# Reading nanobody mutations against a plasmid antidote protein

The target, plasmid maintenance system antidote protein from Syntrophus aciditrophicus (possibly one domain of it): MNQEVDMKDQSLTLTSPGKILYEKYMLPNGLSVSDLARNIDVSPEKINGIIDDRRAISADIALRLGEFFDVSPRMWLELQLDYSITKCSLNSPELSPASMEAVA

The starting nanobody: QVQLVESGGGLVQPRGSLRLSCAASGFTLSDYAVSWYRQAPGKEREMVSTIMRKGGRTNYSDSVKGRFTISRDNAKNTVYLHMNSLKPEDTAVYYCNALRGFNSPWGQGTQVTVSS

The predicted pose of the binder on its target:
């Protein structure tokens, strides 16, 4: 069964919530990391961690981002959830949703 | 038609004051956070102040904190930047932007010149 995804191809199709934050929200609005951090009252290190995929978007950050960008905090949490599950499934195939459905 | 128009710039002496206006048409400005930016010749655009939607919380860069005040008048669909104690380094084109996601248009800006 040759259904596994090549890790190189996976990296090209998998987009972190931090990349979405940076490319779709910060750059078009002319926001630096320090600008965003100041406006949502969090440390720049937290923003850098999210952008660099070293830190997940927490509920607290999602609420702050939702207020600043006028988007639902749920949007950020759903992006993070989907990303985290997908990334984990690709790194641990025995835990993938397809493997879990087969057990049922 | 969505539009933001900056006005109120001019030539001013050091320690002087100006009030900039950011007037919106085609949408309700109070639904969004609004930021003022400035761009000096040869430099990148920098954010100087933000007023949050509805609740009106405000933020300032360190370079303008204590001297500039951002405010909004929802009845006029307008945001203001009150600039006091102006310095030559405040010389720039000032822009406002409503944080409407990734498709926010930029206006032409308004020139502020503080003589040295």
């Amino acid at each position: 069964m040759n259904q596994e995804v090549d890790m190189k191809d996976q990296s090209l199709t998998l987009t972190s919530p931090g990349k979405i934050l940076y490319e779709k929200y910060m750059l078009p609005n002319g926001l630096s990391v320090s600008d965003l951090a100041r406006n949502i009252d969090v440390s720049p290190e937290k923003i850098n961690g999210i952008i660099d995929d070293r830190r997940a978007i927490s509920a607290d950050i999602a609420l702050r981002l939702g207020e600043f960008f006028d988007v639902s905090p749920r949007m950020w949490l759903e992006l993070q959830l989907d990303y985290s599950i997908t990334k984990c499934s690709l790194n641990s195939p025995e835990l993938s949703p397809a493997s879990m459905e087969a057990v049922a | 038609q969505v539009q933001l128009v900056e006005s109120g710039g001019g030539l001013v002496q050091p320690r002087g004051s100006l009030r900039l206006s950011c007037a919106a048409s085609g949408f309700t400005l109070s639904d969004y956070a609004v930021s003022w930016y400035r761009q000096a010749p040869g430099k990148e655009r920098e954010m100087v102040s933000t007023i949050m939607r509805k609740g009106g919380r405000t933020n300032y860069s360190d370079s303008v904190k204590g001297r500039f005040t951002i405010s909004r008048d929802n009845a006029k669909n307008t945001v203001y930047l009150h600039m006091n104690s102006l310095k030559p380094e405040d010389t720039a084109v000032y822009y406002c932007n409503a944080l409407r996601g990734f498709n926010s248009p930029w206006g032409q800006g308004t020139q502020v010149t503080v003589s040295s």

The site combined helical target residues (Lys24, Tyr25, Asp35, Arg38, Asn39 and Glu67 to Phe69) with loop residues (Pro28 to Leu31, Asp70 and Val71). Initially, the nanobody's CDR2 lay against target Asn39, Glu67, Phe68 and Asp70, while CDR3 and nearby framework residues gathered around target Asn29.

All structures and binding effects here were computed, and none was tested experimentally. Numbering is sequential along each chain rather than by an antibody scheme. Each variant mutated the incumbent, the best nanobody so far, and was compared with it.

## 1. Met52 to Lys

Changing Met52 to Lys in CDR2 scored far below the incumbent. Methionine had packed against target Glu67 and Phe68, whereas the variant had no reliable pose. Lysine might seem a partner for glutamate, but a charge beside the aromatic ring was probably costly.

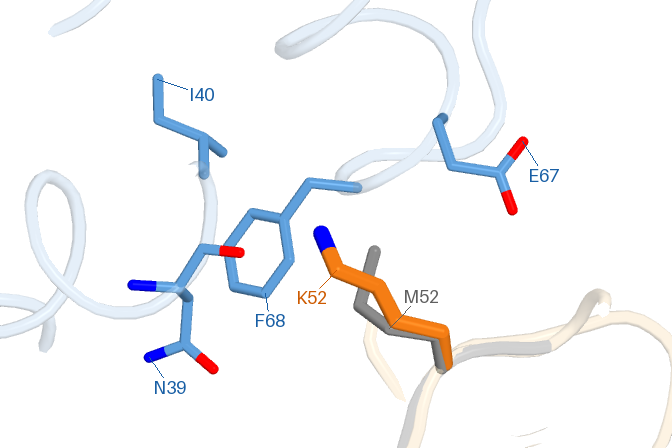
Met52 to Lys, laid onto the earlier pose near target Glu67 and Phe68, with the old side chain gray, the new one orange and target residues blue. Throughout, dashed lines are the polar contacts of just the one model drawn; the description keeps to bonds found in a majority of the models.

## 2. Gly101 to Ser

Mutating Gly101 to Ser in CDR3 left the score about level, so glycine stayed. Its backbone had hydrogen-bonded to target Asn29, while serine only grazed target Lys24, Tyr25, Phe69 and Val71. Nanobody Tyr60 also lost its backbone bond to target Arg38, suggesting neither bond was decisive.

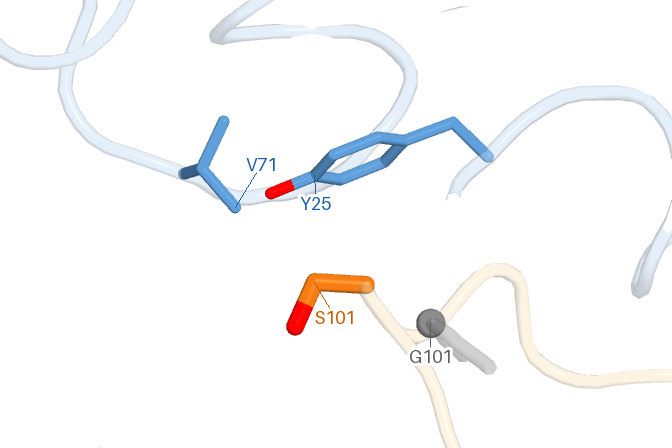
Gly101 to Ser, with target Tyr25 and Val71.

## 3. Asn59 to Asp

With Asn59 changed to Asp in CDR2, the modelled interface deteriorated sharply. Asparagine had rested against target Asn39, but the variant could not be placed dependably. Aspartate has nearly the same shape, so its charge or missing hydrogen-bond donor was the likely problem, despite target Arg38 nearby.

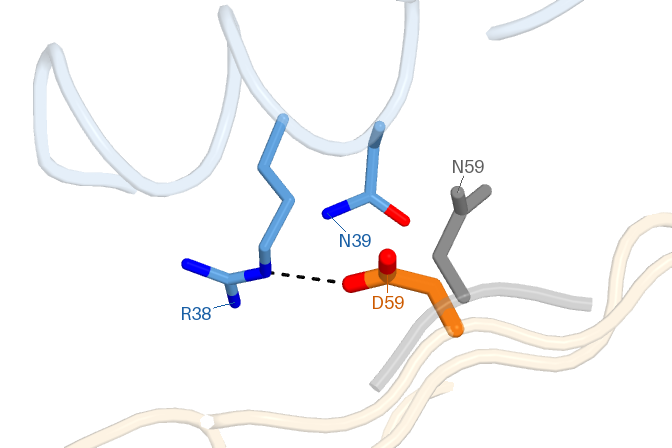
Asn59 to Asp, with target Arg38 and Asn39.

## 4. Asn59 to His

The Asn59 to His variant scored below the incumbent, though less severely than aspartate. No trustworthy pose emerged. Histidine can donate a hydrogen bond, but its ring may have fitted against target Asn39 less well than the small amide.

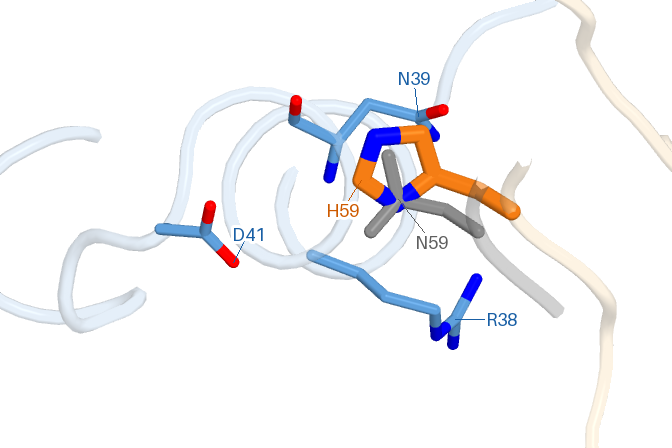
Asn59 to His, with target Arg38, Asn39 and Asp41.

## 5. Met52 to Lys, Arg53 to Leu, Gly101 to Ser

Combining Met52 to Lys, Arg53 to Leu and Gly101 to Ser scored far below the incumbent and left the pose uncertain. Arg53 in CDR2 had formed salt bridges with target Glu67 and Asp70, which leucine cannot make. Lys52 had already been damaging alone, however, so leucine's share was unclear.

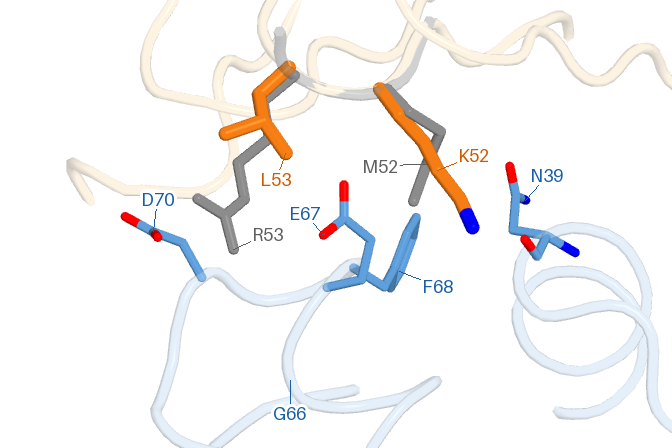
Arg53 to Leu and Met52 to Lys, laid onto the earlier pose near target Glu67, Phe68 and Asp70.

## 6. Arg53 to Gly

Reducing Arg53 to Gly made the modelled interface deteriorate greatly, with no credible pose. Glycine could supply neither the salt bridges nor arginine's hydrogen bond to the target Glu67 backbone. The long cationic side chain probably anchored CDR2 on this acidic patch.

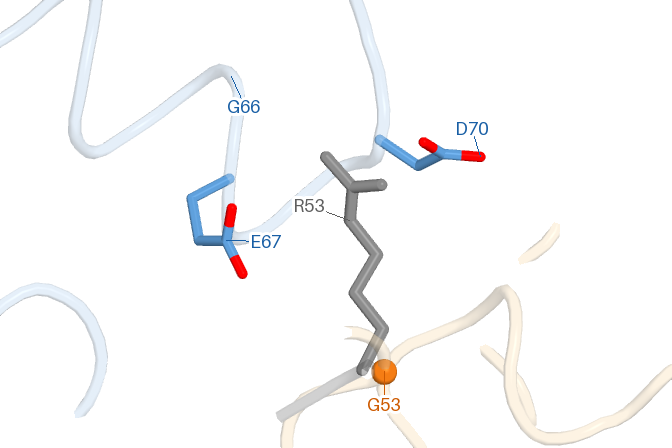
Arg53 to Gly, laid onto the earlier pose near target Glu67 and Asp70.

## 7. Leu99 to Ser, Gly101 to Ile, Phe102 to Met

Three CDR3 mutations, Leu99 to Ser, Gly101 to Ile and Phe102 to Met, together scored far below the incumbent. Leu99 had packed against target Asn29 and Phe68, and Phe102 against target Lys24 and Pro28. Lost packing or a stiffer loop could have mattered, but the unresolved pose singled out no cause.

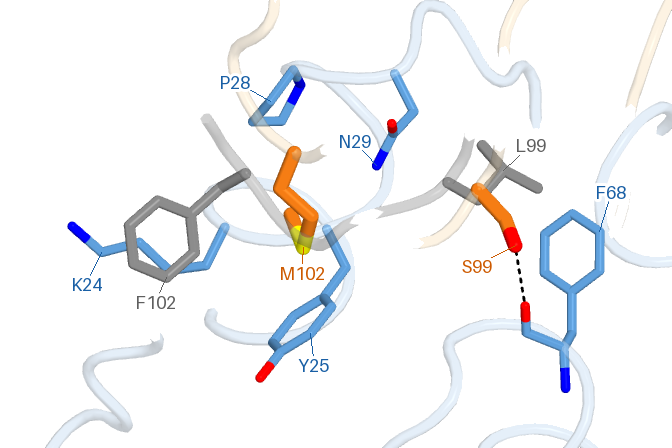
Leu99 to Ser and Phe102 to Met, with target Lys24, Pro28, Asn29 and Phe68.

## 8. Met52 to Val

Swapping Met52 to Val scored below the incumbent and gave no reliable pose. Valine is nonpolar but short and branched. Taken with the lysine result, this suggested that packing against target Glu67 and Phe68 needed both reach and an uncharged tip.

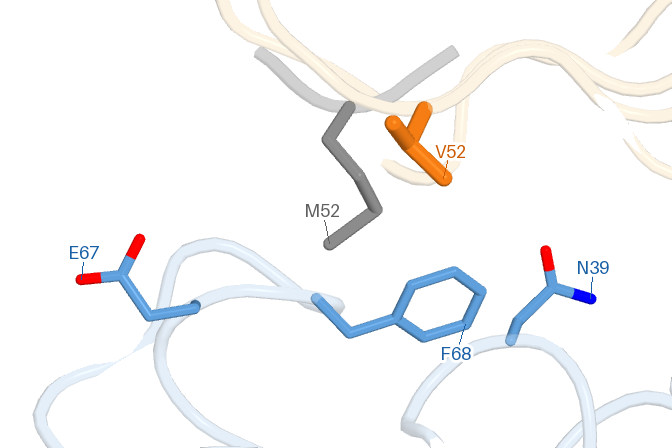
Met52 to Val, with target Asn39, Glu67 and Phe68.

## 9. Ala33 to Gly, Leu99 to Phe, Phe102 to Ile

The modelled interface deteriorated with Ala33 to Gly, Leu99 to Phe and Phe102 to Ile. Ala33 in CDR1 had only brushed target Phe68, and both CDR3 positions stayed hydrophobic. Shape may therefore have mattered, though the pose was too uncertain to show where.

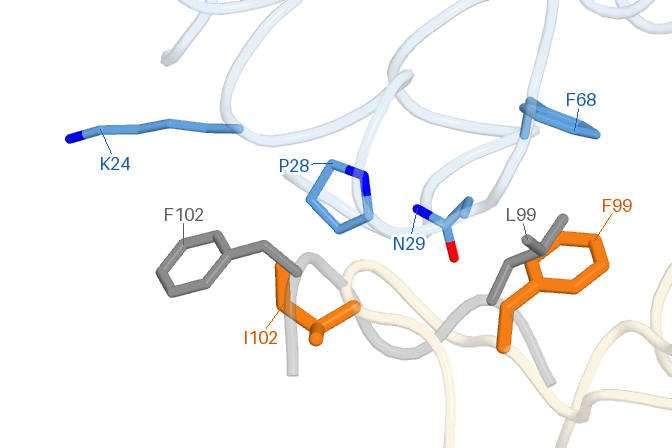
Phe102 to Ile and Leu99 to Phe, with target Lys24, Pro28, Asn29 and Phe68.

## 10. Leu99 to Met

Changing Leu99 to Met scored above the incumbent and was carried forward. Both residues packed against target Asn29 and Phe68, while nanobody Tyr60 lost its bond to target Arg38 and nanobody Phe102 left target Lys24. These contacts did not explain the gain; perhaps the flexible, unbranched chain settled more comfortably.

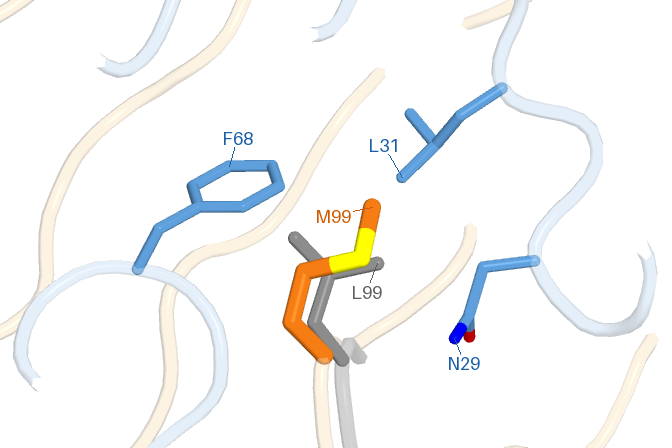
Leu99 to Met, with target Asn29, Leu31 and Phe68.

## 11. Gly101 to Asn, Phe102 to Thr, Ser104 to His

With Gly101 to Asn, Phe102 to Thr and Ser104 to His, the modelled interface improved, and all three were kept. Where glycine had by now made only glancing contacts, Asn101 packed against target Tyr25 and Val71 and bonded through its backbone to target Asp70. Thr102 gave up phenylalanine's packing on target Tyr25, and His104, like serine, merely skimmed target Asn29. Asn101 was a plausible contributor, but it was not tested alone.

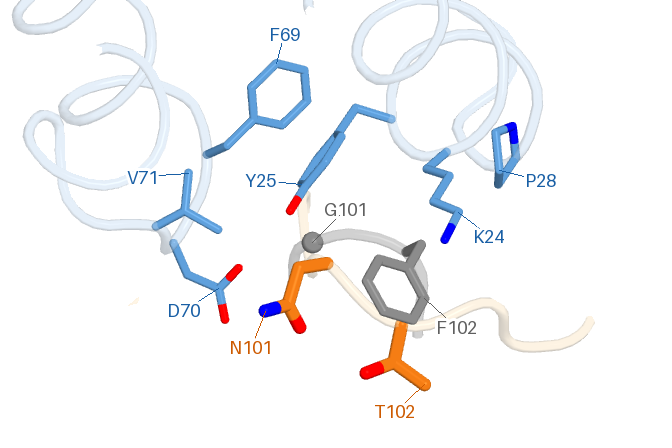
Gly101 to Asn and Phe102 to Thr, with target Tyr25, Asp70 and Val71.

## 12. Met99 to Trp

Enlarging Met99 to Trp scored far below the new incumbent. Methionine had nestled among target Asn29, Leu31 and Phe68, while the variant found no dependable pose. The rigid indole was probably too large for that space.

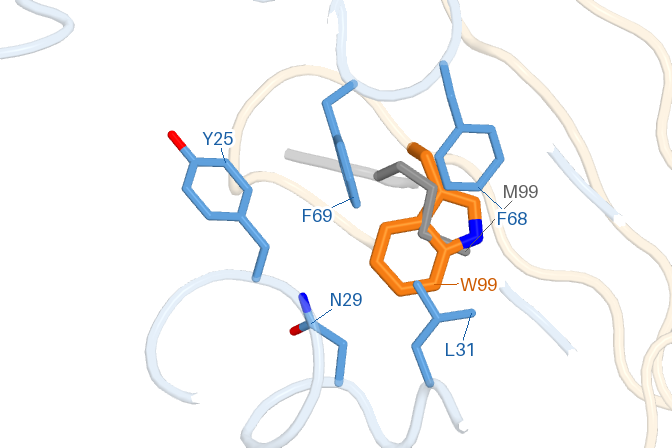
Met99 to Trp, with target Asn29, Leu31 and Phe68.

## 13. Asn103 to Glu

The CDR3 mutation Asn103 to Glu scored above the incumbent and replaced it. Asparagine had packed on target Pro28, yet glutamate hardly reached target Asn29. Elsewhere, nanobody Arg53 gained a bond to the target Phe68 backbone and packing on target Asp70, and nanobody Asn97 packed against target Asn29. Some CDR1 and framework packing disappeared. The benefit was probably indirect, perhaps through loop positioning.

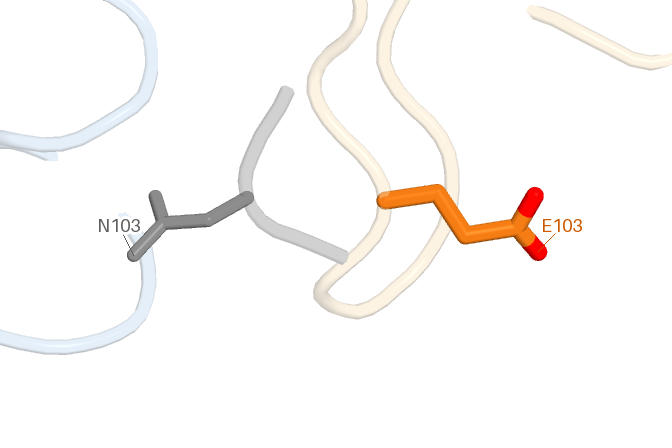
Asn103 to Glu, with the old binder laid onto the new pose and no target residue close enough to draw.

## 14. Arg57 to Thr, Asn59 to Ser, Asn101 to Phe

Together, Arg57 to Thr, Asn59 to Ser and Asn101 to Phe made the modelled interface deteriorate severely. In CDR2, Thr57 lost the salt bridge to target Glu67, and Ser59 bonded to target Asn39 but let go of target Arg38. Phe101 packed on target Tyr25 without asparagine's hydrogen bonds to that residue and the target Phe69 backbone. Any of these polar losses could have contributed.

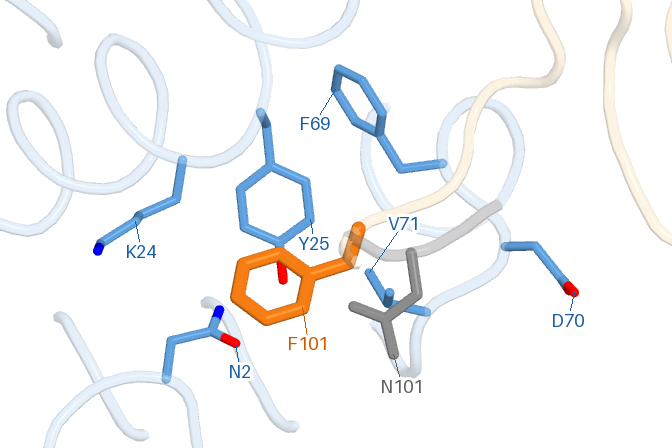
Asn101 to Phe, with target Tyr25, Phe69 and Val71.

## 15. Met52 to Ser, Asn101 to Gly, His104 to Ser

The variant carrying Met52 to Ser, Asn101 to Gly and His104 to Ser scored far below the incumbent, with no convincing pose. All three side chains shrank, at positions that had touched target Phe68, Tyr25 and Pro28 respectively. Position 52 had already proved sensitive, so the two reversions could not be judged separately.

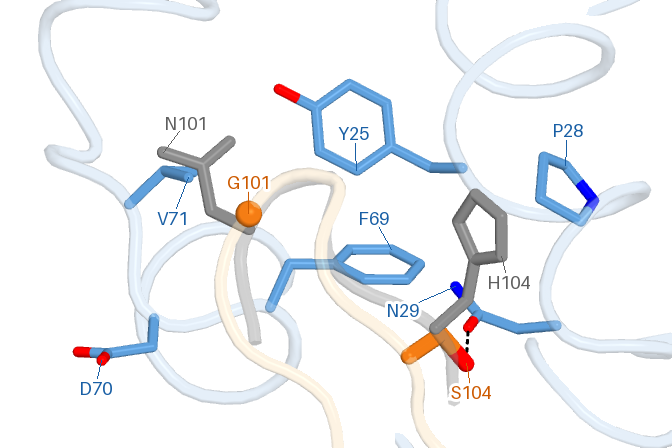
Asn101 to Gly and His104 to Ser, with target Tyr25, Pro28 and Val71.

## 16. Asn97 to Ser

Shortening Asn97 to Ser in CDR3 scored far below the incumbent. Asparagine had hydrogen-bonded to and packed against target Asn29, whereas serine held no lasting contact, probably for lack of reach. Framework Tyr37 and Trp106 of the nanobody also lost their packing on target Gly30, and gains elsewhere did not compensate.

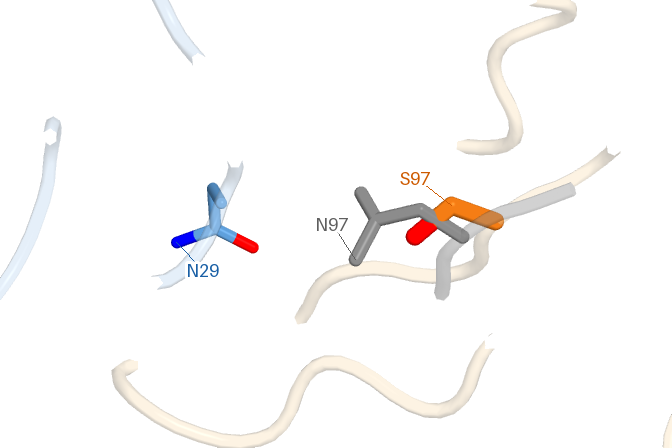
Asn97 to Ser, with target Asn29.

## 17. Asp31 to Asn, Arg53 to Leu, Arg100 to Ile

The modelled interface deteriorated greatly with Asp31 to Asn, Arg53 to Leu and Arg100 to Ile. Position 31 in CDR1 only grazed target Asp70 either way. Leu53 still packed there but lost the bonds to the target Glu67 and Phe68 backbone, while Ile100 in CDR3 lost a salt bridge to target Asp70. Removing two cations from an acidic patch was the likeliest cause.

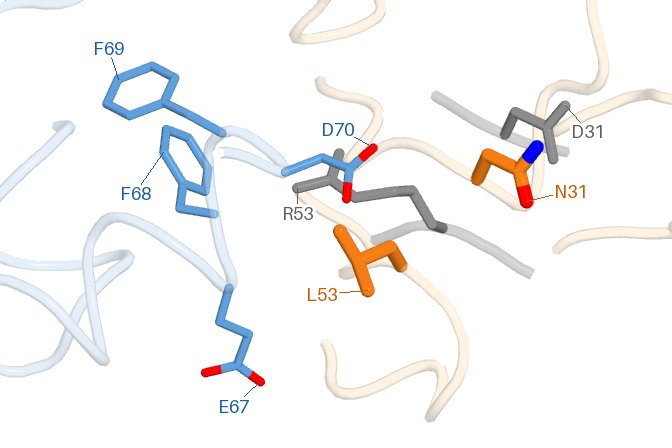
Arg53 to Leu and Asp31 to Asn, with target Glu67, Phe68 and Asp70.

## 18. Thr50 to His

Mutating Thr50 to His in CDR2 scored about even with the incumbent and was not kept. Threonine had scarcely met target Asn39, while histidine packed against both it and target Phe68. Nanobody Arg53 traded its bond to the target Phe68 backbone for a salt bridge with target Asp70. Added contact brought no clear gain.

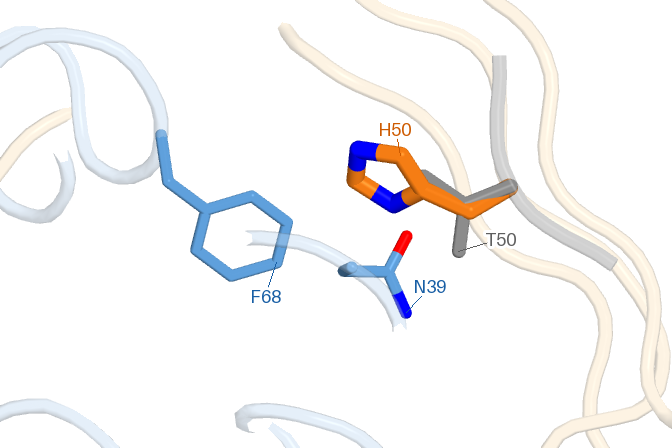
Thr50 to His, with target Asn39 and Phe68.

## 19. Met99 to Leu

Reverting Met99 to Leu scored far below the incumbent. Leucine retained packing on target Phe68 and Phe69 but lost target Asn29, against which nanobody Asn97 also stopped packing. Leucine had reached that residue in the starting design, so the remodelled loop may have depended more on methionine's flexibility.

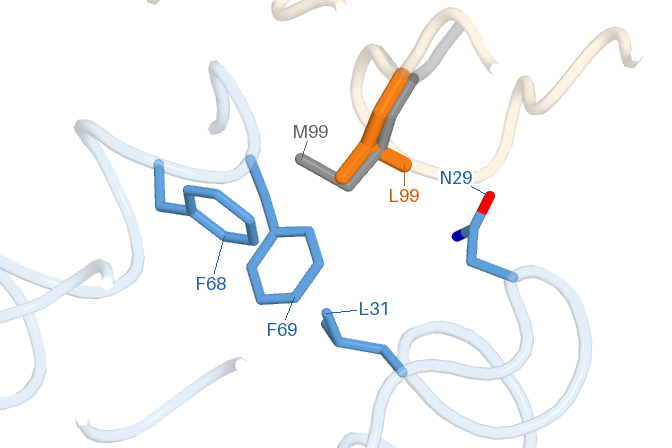
Met99 to Leu, with target Asn29, Phe68 and Phe69.

## What the predictions favor

The best design came from variant 13 and carried Met99, Asn101, Thr102, Glu103 and His104. It scored far above the start, with a confidently modelled interface.

Its sequence: QVQLVESGGGLVQPRGSLRLSCAASGFTLSDYAVSWYRQAPGKEREMVSTIMRKGGRTNYSDSVKGRFTISRDNAKNTVYLHMNSLKPEDTAVYYCNAMRNTEHPWGQGTQVTVSS

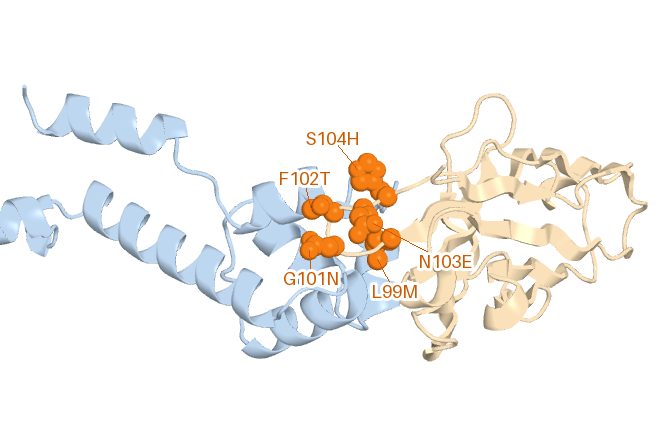
The final complex, with the target pale blue, the binder pale orange and side chains that differ from the start as orange spheres.

The predictions favored flexible, uncharged methionines at nanobody positions 52 and 99, flanking target Phe68. They also favored amides at nanobody position 97, facing target Asn29, and at 59, facing target Arg38 and Asn39. The acidic patch of target Glu67 and Asp70 suited arginine at nanobody position 53. Support for nanobody Arg57, Arg100 and Asn101 came only from contacts and combined mutations, while Glu103 helped with almost no direct contact.

The nanobody changes to avoid, on these models, were lysine or valine at 52, glycine at 53, aspartate or histidine at 59, serine at 97, and tryptophan or a return to leucine at 99. Fitting side-chain shape and keeping polar partners satisfied appeared to matter more than adding bulk.